The starting design is a 63-residue minibinder that lays two helices across a mostly helical surface of its target, a DUF4345 domain-containing protein from Caulobacterales.

Target: MTPGLERRLLQVSVALAGLVPVSAGGWGAWHGLGAGGFGGETHGHYLSGLLLGIGLIFWWTIPTIERRGTVVRTLTGVVLVGGLARLDDALRTGFGPTVVFPLVMELGVTPLLALWRERVGRLYPLSD

Starting design: GLAELFVELLATQLEGKRVAREIRKNGGIASEEQERQKATQDATSIVLLHNLFRIALEEEAAE

The predicted pose of the binder on its target:
């Protein structure tokens, strides 16, 4: 497998994985705008916007993924923090389908993609 | 440095989840104090994220 092809596969994988936070964040921002759910609708809009923003930043890293090591590591750290907090809450309140999917994405998929980006960064010739 | 910012972010998120559990136990009705706690936690999270990404962009520009 050539480094150029591996880079391209990583780019596609990050694009596909990014659909989750972008769609979930977008849906939550829209739902929070139109819903009087619990009394924290401003809070819910804000957190959904943050999730959307994180997903968009991951997509922003795609064109130069091989040079975005520091940004991808920071984004992954933020996602892991959110995932750990969600896991702590789920351990106390239970694991439903709506919690399990985000946990897999936040604690499994995102860290694996970050490790894959580190490998691609080592294999792809530096754009220096 | 960065480790401290990540630790503070995690602590803030965990406290936010704890407050949310308390609100759920009270039938979903947040007190005025709990609403202030959530707002403070959100503002703290924004500041921490801003600093984390600023540092990350600065480090990348220096490489």
């Amino acid at each position: 497998m050539t480094p150029g092809l591996e880079r391209r596969l990583l780019q596609v994988s990050v694009a596909l994985a990014g659909l989750v936070p972008v769609s979930a964040g977008g849906w939550g921002a829209w739902h929070g705008l139109g819903a009087g759910g619990f009394g924290g609708e401003t809070h819910g809009h804000y957190l959904s916007g943050l999730l959307l923003g994180i997903g968009l930043i991951f997509w922003w890293t795609i064109p130069t993924i091989e040079r975005r090591g520091t940004v991808v590591r920071t984004l992954t750290g933020v996602v892991l923090v959110g995932g750990l907090a969600r896991l702590d809450d789920a351990l106390r309140t239970g694991f439903g389908p709506t919690v399990v999917f985000p946990l897999v994405m936040e604690l499994g998929v995102t860290p694996l993609l970050a490790l894959w980006r580190e490998r691609v960064g080592r294999l792809y010739p530096l754009s220096d | 440095g960065l480790a401290e910012l990540f630790v503070e972010l995690l602590a803030t998120q965990l406290e936010g989840k704890r407050v949310a559990r308390e609100i759920r136990k009270n039938g979903g009705i947040a007190s005025e104090e709990q609403e202030r706690q959530k707002a403070t936690q959100d503002a703290t999270s924004i500041v921490l994220l801003h600093n984390l990404f600023r540092i990350a962009l600065e480090e990348e520009a220096a490489e």

All structures and outcomes here are computed predictions, untested by experiment.

Binder residues F6, L9, L10, L49 and F53 cover a largely nonpolar patch around target T74, V78 and V81. Binder R21 pairs with target D88 and D89, and binder E60 with target R68. Binder D42 and I46 rest against target Y46. This design is the first baseline, meaning the best design so far, from which each candidate is made.

Does the R21W+E60Q candidate gain or lose affinity for the target? It is predicted to lose affinity, so the baseline stays. Both mutations remove charges that formed salt bridges, which plausibly explains the loss. The candidate cannot be placed reliably on the target, leaving its new contacts unknown, and neither mutation can be blamed alone.

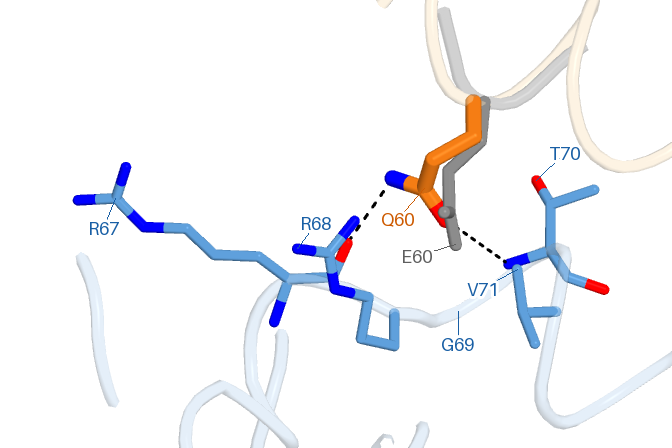
E60Q near target R68, T70 and V71, with the old side chain gray, the new one orange and target residues blue. Only one of the repeated predictions is pictured each time, with dashes for its possible hydrogen bonds; some don't hold up in repeat predictions, and the text doesn't count them.

Is A20M worse at binding than the baseline? No, it is modelled as equivalent and is not kept. This first-helix alanine has no steady target contact, and methionine only grazes target H43. Binder E60 loses its contacts with target T70 and V71, without evident net cost.

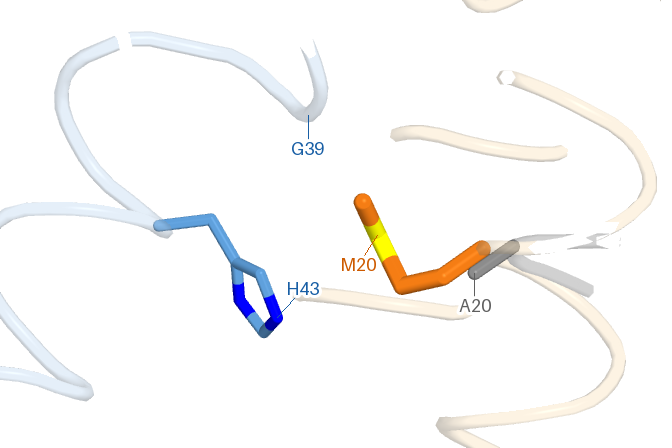
A20M beside target G39 and H43.

Imagine a candidate differing from the baseline only by L14M+R21M: how would its affinity compare? Predicted affinity is lower, and both mutations are dropped. In the baseline, L14 lies against target A85 and D88, near the salt bridges of binder R21. No dependable placement emerges for the candidate. Losing arginine's charge is again a suspect, though L14M may contribute.

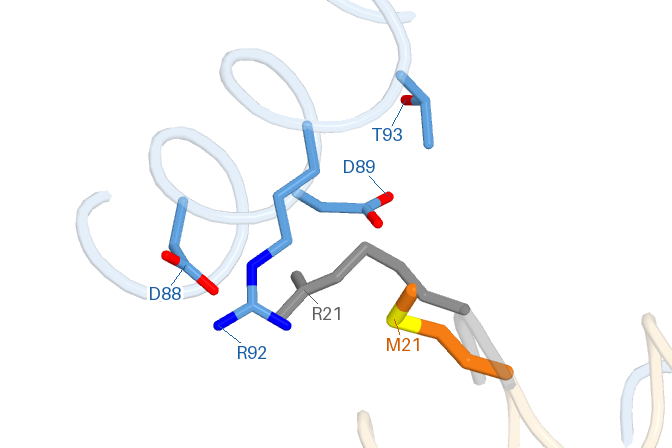
R21M among target D88, D89, R92 and T93.

Does L2K+S45T disrupt association with the target? No, predicted association improves, and this candidate becomes the baseline. Neither original residue has a steady target contact. Lysine, at the start of the first helix, now hydrogen-bonds to target T74, while threonine in the second helix brushes target L50. Either could account for the gain.

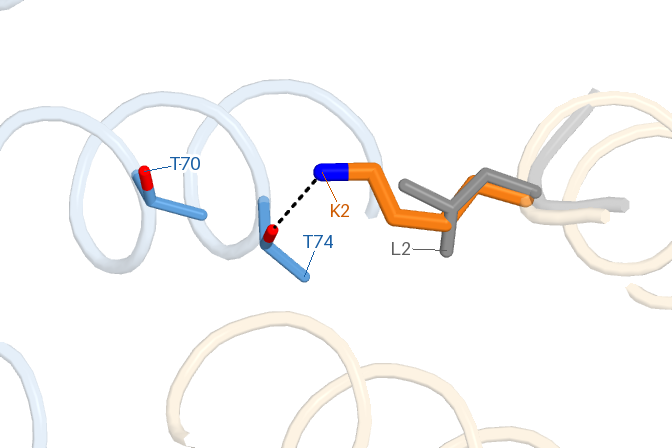
L2K beside target T70 and T74.

Would you expect K17S+F53L to destabilise the complex? No, computed stability stays about the same, and the baseline stands. Serine exchanges lysine's packing against target A85 and D89 for a hydrogen bond to D89, and removes a positive charge near target R86. Leucine gives up phenylalanine's packing with target T74 and L75 and only skims target I57. However, binder L49 and L52 settle against target L50 and T74, respectively, so gains and losses may cancel.

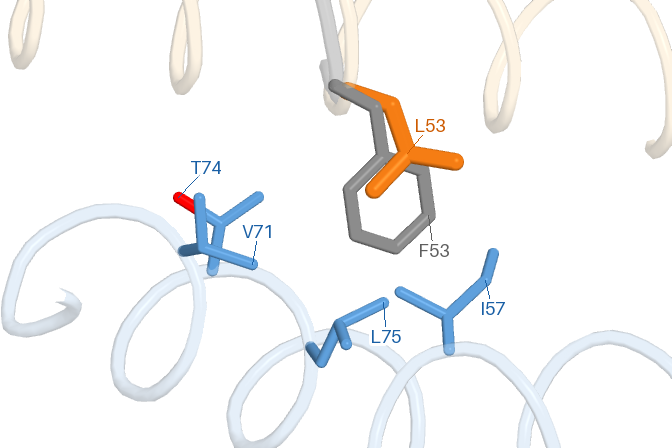
F53L among target I57, T74 and L75.

Does I46M+L52G gain or lose affinity? It loses predicted affinity and is set aside. Methionine meets target Y46 as isoleucine does, while glycine sheds leucine's faint contact with target V78. Binder F53 shifts from target T74 and L75 to V71, and new packing by binder F6 and L49 apparently fails to compensate. Glycine may loosen the second helix, but its effect is not isolated.

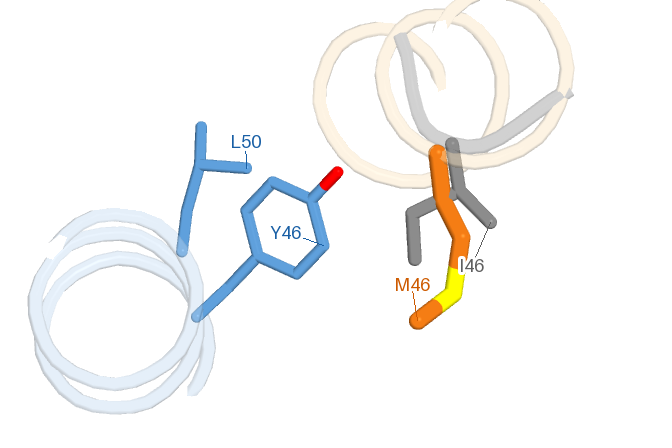
I46M beside target Y46 and L50.

Is F6T+I23N a poorer binder than the baseline? Yes, it is predicted to be worse and is discarded. Binder F6 covers target T74, G77 and V78, whereas threonine scarcely reaches target V81. Position 23 has no steady target contact either way, making the lost aromatic ring the likelier cause.

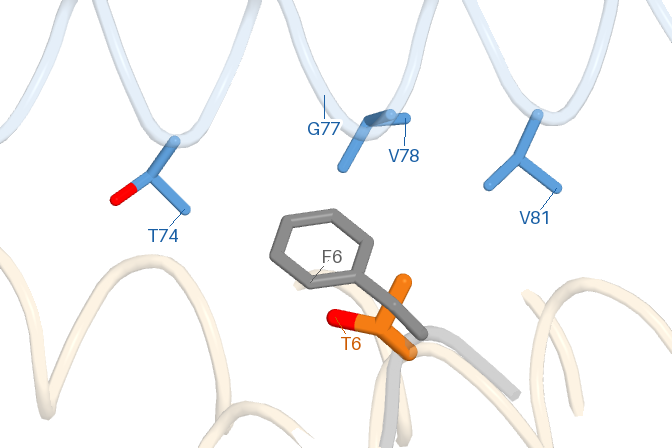
F6T among target T74, G77, V78 and V81.

Suppose A20Q is the only change: how would affinity compare? Predicted affinity is comparable, so alanine stays. Glutamine reaches the edges of target F38 and H43, and binder L49 gains packing with target L50. As with methionine, extra length at this peripheral position seems to offer little.

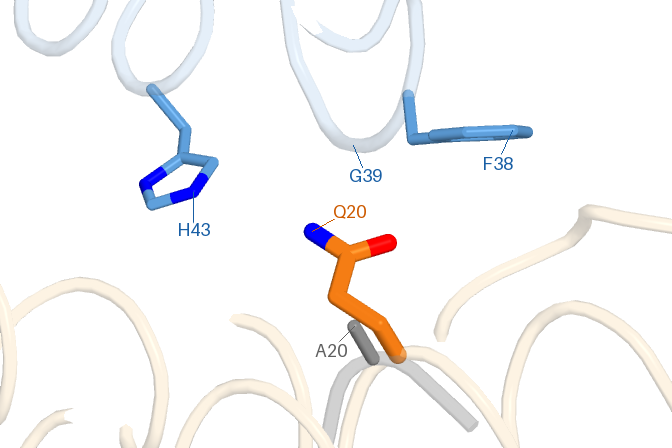
A20Q near target F38, G39 and H43.

Does K38L disrupt the binder's association? No, modelled association is promoted, and the mutation joins the baseline. Both side chains lean on target H43 from the second helix. With leucine, binder D42 also packs against that histidine, and binder L49 against target L50. An uncharged, nonpolar neighbour may suit the histidine ring better and help seat the helix.

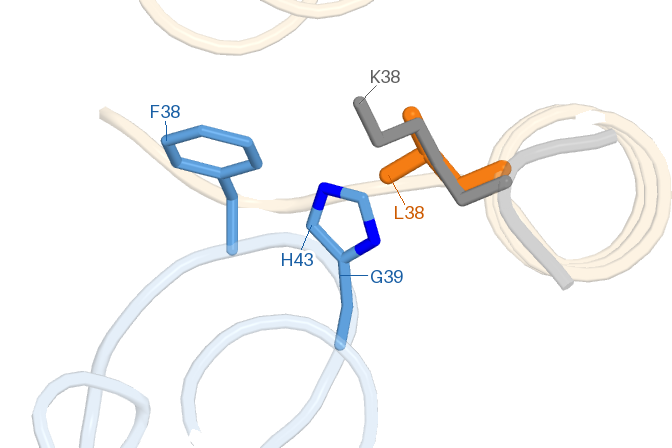
K38L near target F38, G39 and H43.

Should K2M destabilise the complex? No, predicted stability is about unchanged, and lysine remains. In this baseline, lysine only brushes target T70 and T74. Methionine packs more fully against T74, but binder E59 loses its packing with target T70, perhaps an even trade.

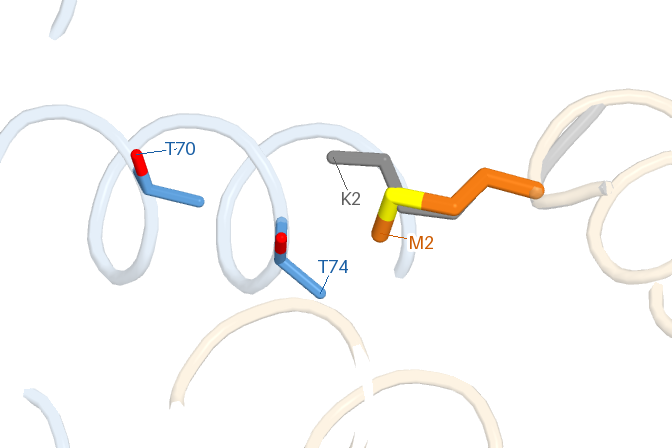
K2M beside target T70 and T74.

Does R21K gain or lose affinity? It suffers a large predicted loss, so arginine stays. Arginine lies against target D89, R92 and T93 while forming a salt bridge to D89. Lysine keeps only the bridge, and binder K17 and R24 also lose their contacts with D89. Positive charge alone appears insufficient: arginine's longer reach and broad, flat tip may organise this whole cluster.

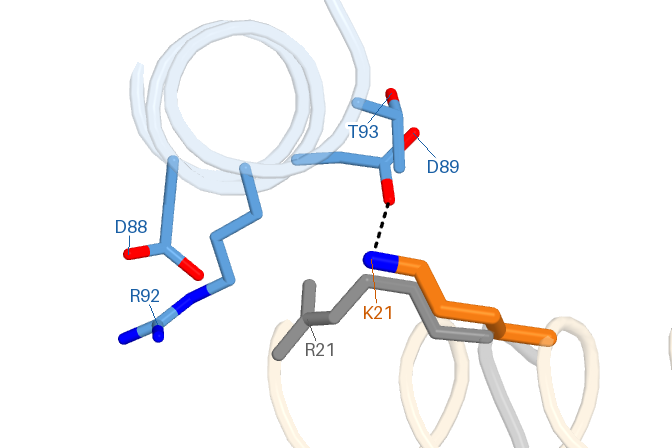
R21K among target D88, D89, R92 and T93.

Is L57F worse at binding than the baseline? No, it is computed to be equivalent and is not adopted. Late in the second helix, leucine just reaches target V71. Phenylalanine packs against target W60 and V71, while binder R24 and F53 gain contact with target F38 and I57, respectively. The contacts do not explain why no benefit follows.

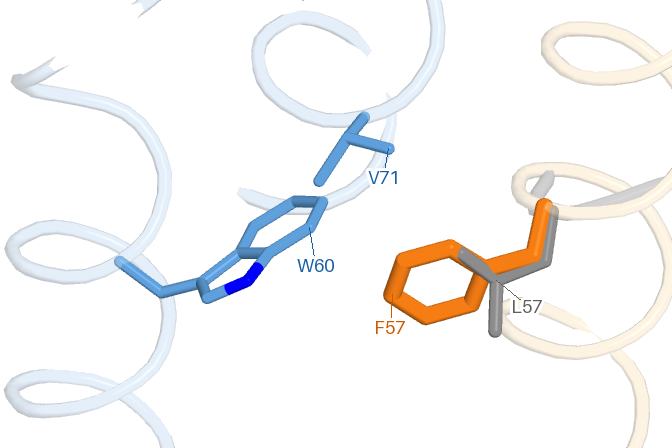
L57F beside target W60 and V71.

Picture the baseline with only E63Q added: how would its affinity compare? Predicted affinity is higher, and the mutation is carried forward. The binder's last residue hydrogen-bonds to target T70 in both forms, so contacts alone give no explanation. Removing a negative charge from the glutamate-rich tail may ease repulsion there.

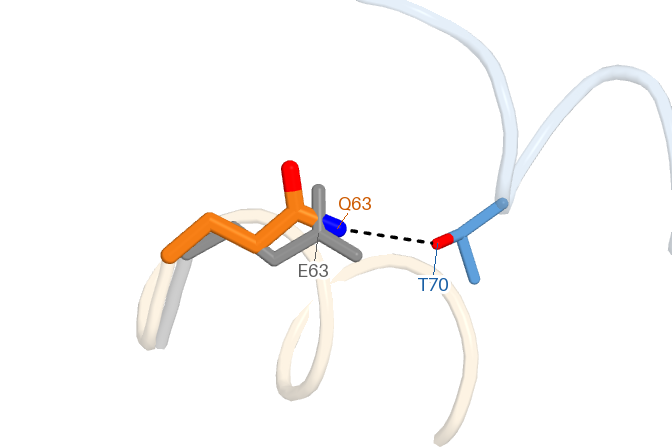
E63Q beside target T70.

Does F53T+E59N disrupt association? Yes, predicted association is severely disrupted, and the baseline holds. Binder F53 packs against target T74, L75 and V78, whereas threonine only grazes target I57 and L75. Asparagine likewise retains little of glutamate's contact with target T70. New contacts from binder K2, L52 and L57 do not rescue the candidate. Since the earlier candidate with leucine at 53 holds level, lost nonpolar bulk is a plausible cause, though E59N may share responsibility.

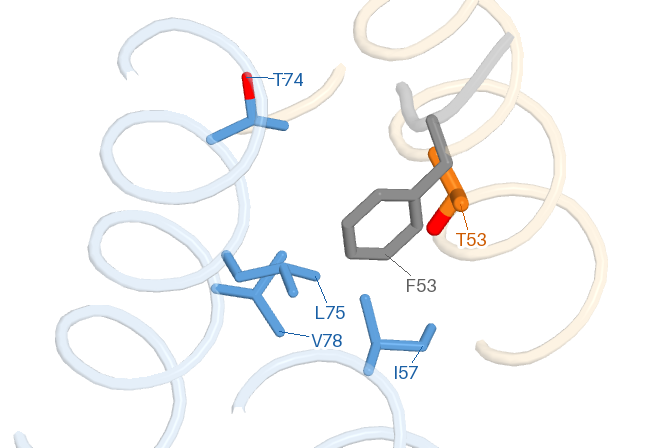
F53T among target I57, T74, L75 and V78.

Would you expect E35N to destabilise the complex? No, modelled stability is much the same, and glutamate is retained. It lightly touches target G39 from the second helix, and asparagine touches target G39 and G40 just as lightly. The charge seems to matter little at this fringe.

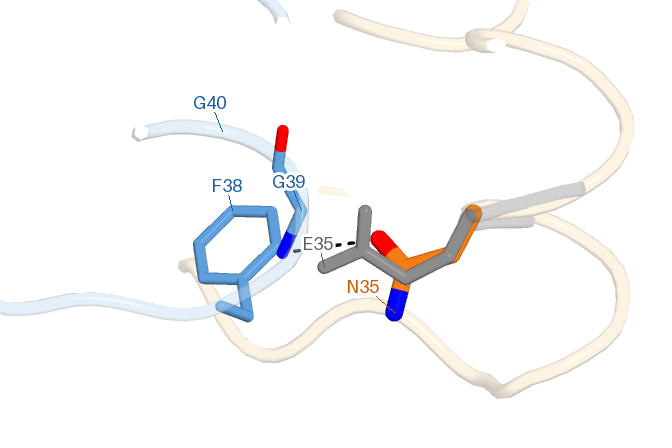
E35N near target F38, G39 and G40.

Does Q41V+I46T gain or lose affinity? It gains predicted affinity and becomes the baseline. Valine brushes target H43, where glutamine has no steady contact. Threonine replaces isoleucine's packing against target Y46 with hydrogen bonding, including through the backbone. A polar partner may suit tyrosine's hydroxyl group, but the effects of these second-helix mutations cannot be separated.

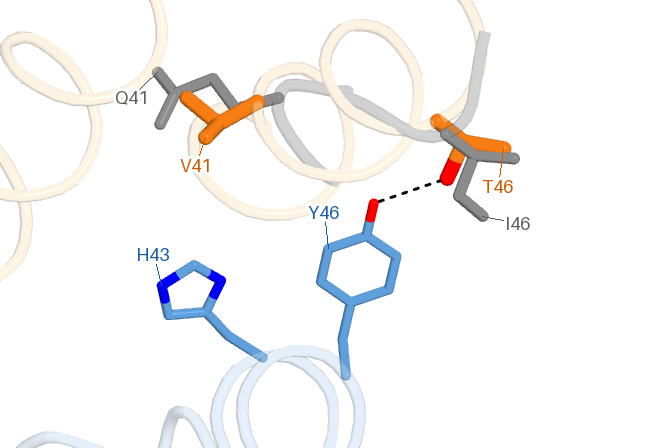
I46T and Q41V beside target H43 and Y46.

The best design overall carries L2K+K38L+Q41V+S45T+I46T+E63Q. It is predicted to bind far better than the starting design, with a confidently modelled interface.

Final design: GKAELFVELLATQLEGKRVAREIRKNGGIASEEQERQLATVDATTTVLLHNLFRIALEEEAAQ

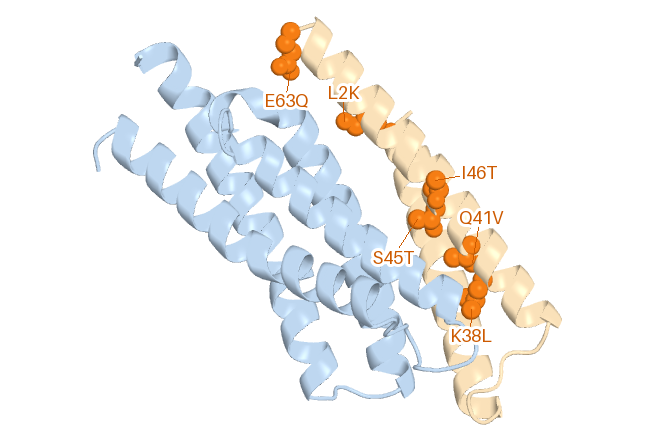
The whole final complex, with the target pale blue, the binder pale orange and side chains that differ from the start as orange spheres.

Against this target, the predictions favor nonpolar cover over target T74, L75, V78 and V81, supplied by binder F6, L9, L10, L49 and F53. They also favor arginine specifically at binder position 21, with K17 and R24 joining it around target D89. Near target H43 and Y46, the preferred binder has leucine at 38, alongside hydrogen-bonding D42 and T46. At the binder's tail, neutral glutamine at 63 is favored over glutamate. Binder K2 with T45, and V41 with T46, are supported only as pairs.

The predictions argue against replacing binder R21, even with lysine. With less certainty, because these mutations come in pairs, they also disfavor small polar residues at 6 or 53 and glycine at 52 within the helix. Extra bulk at binder positions 20 or 57 brings no predicted advantage.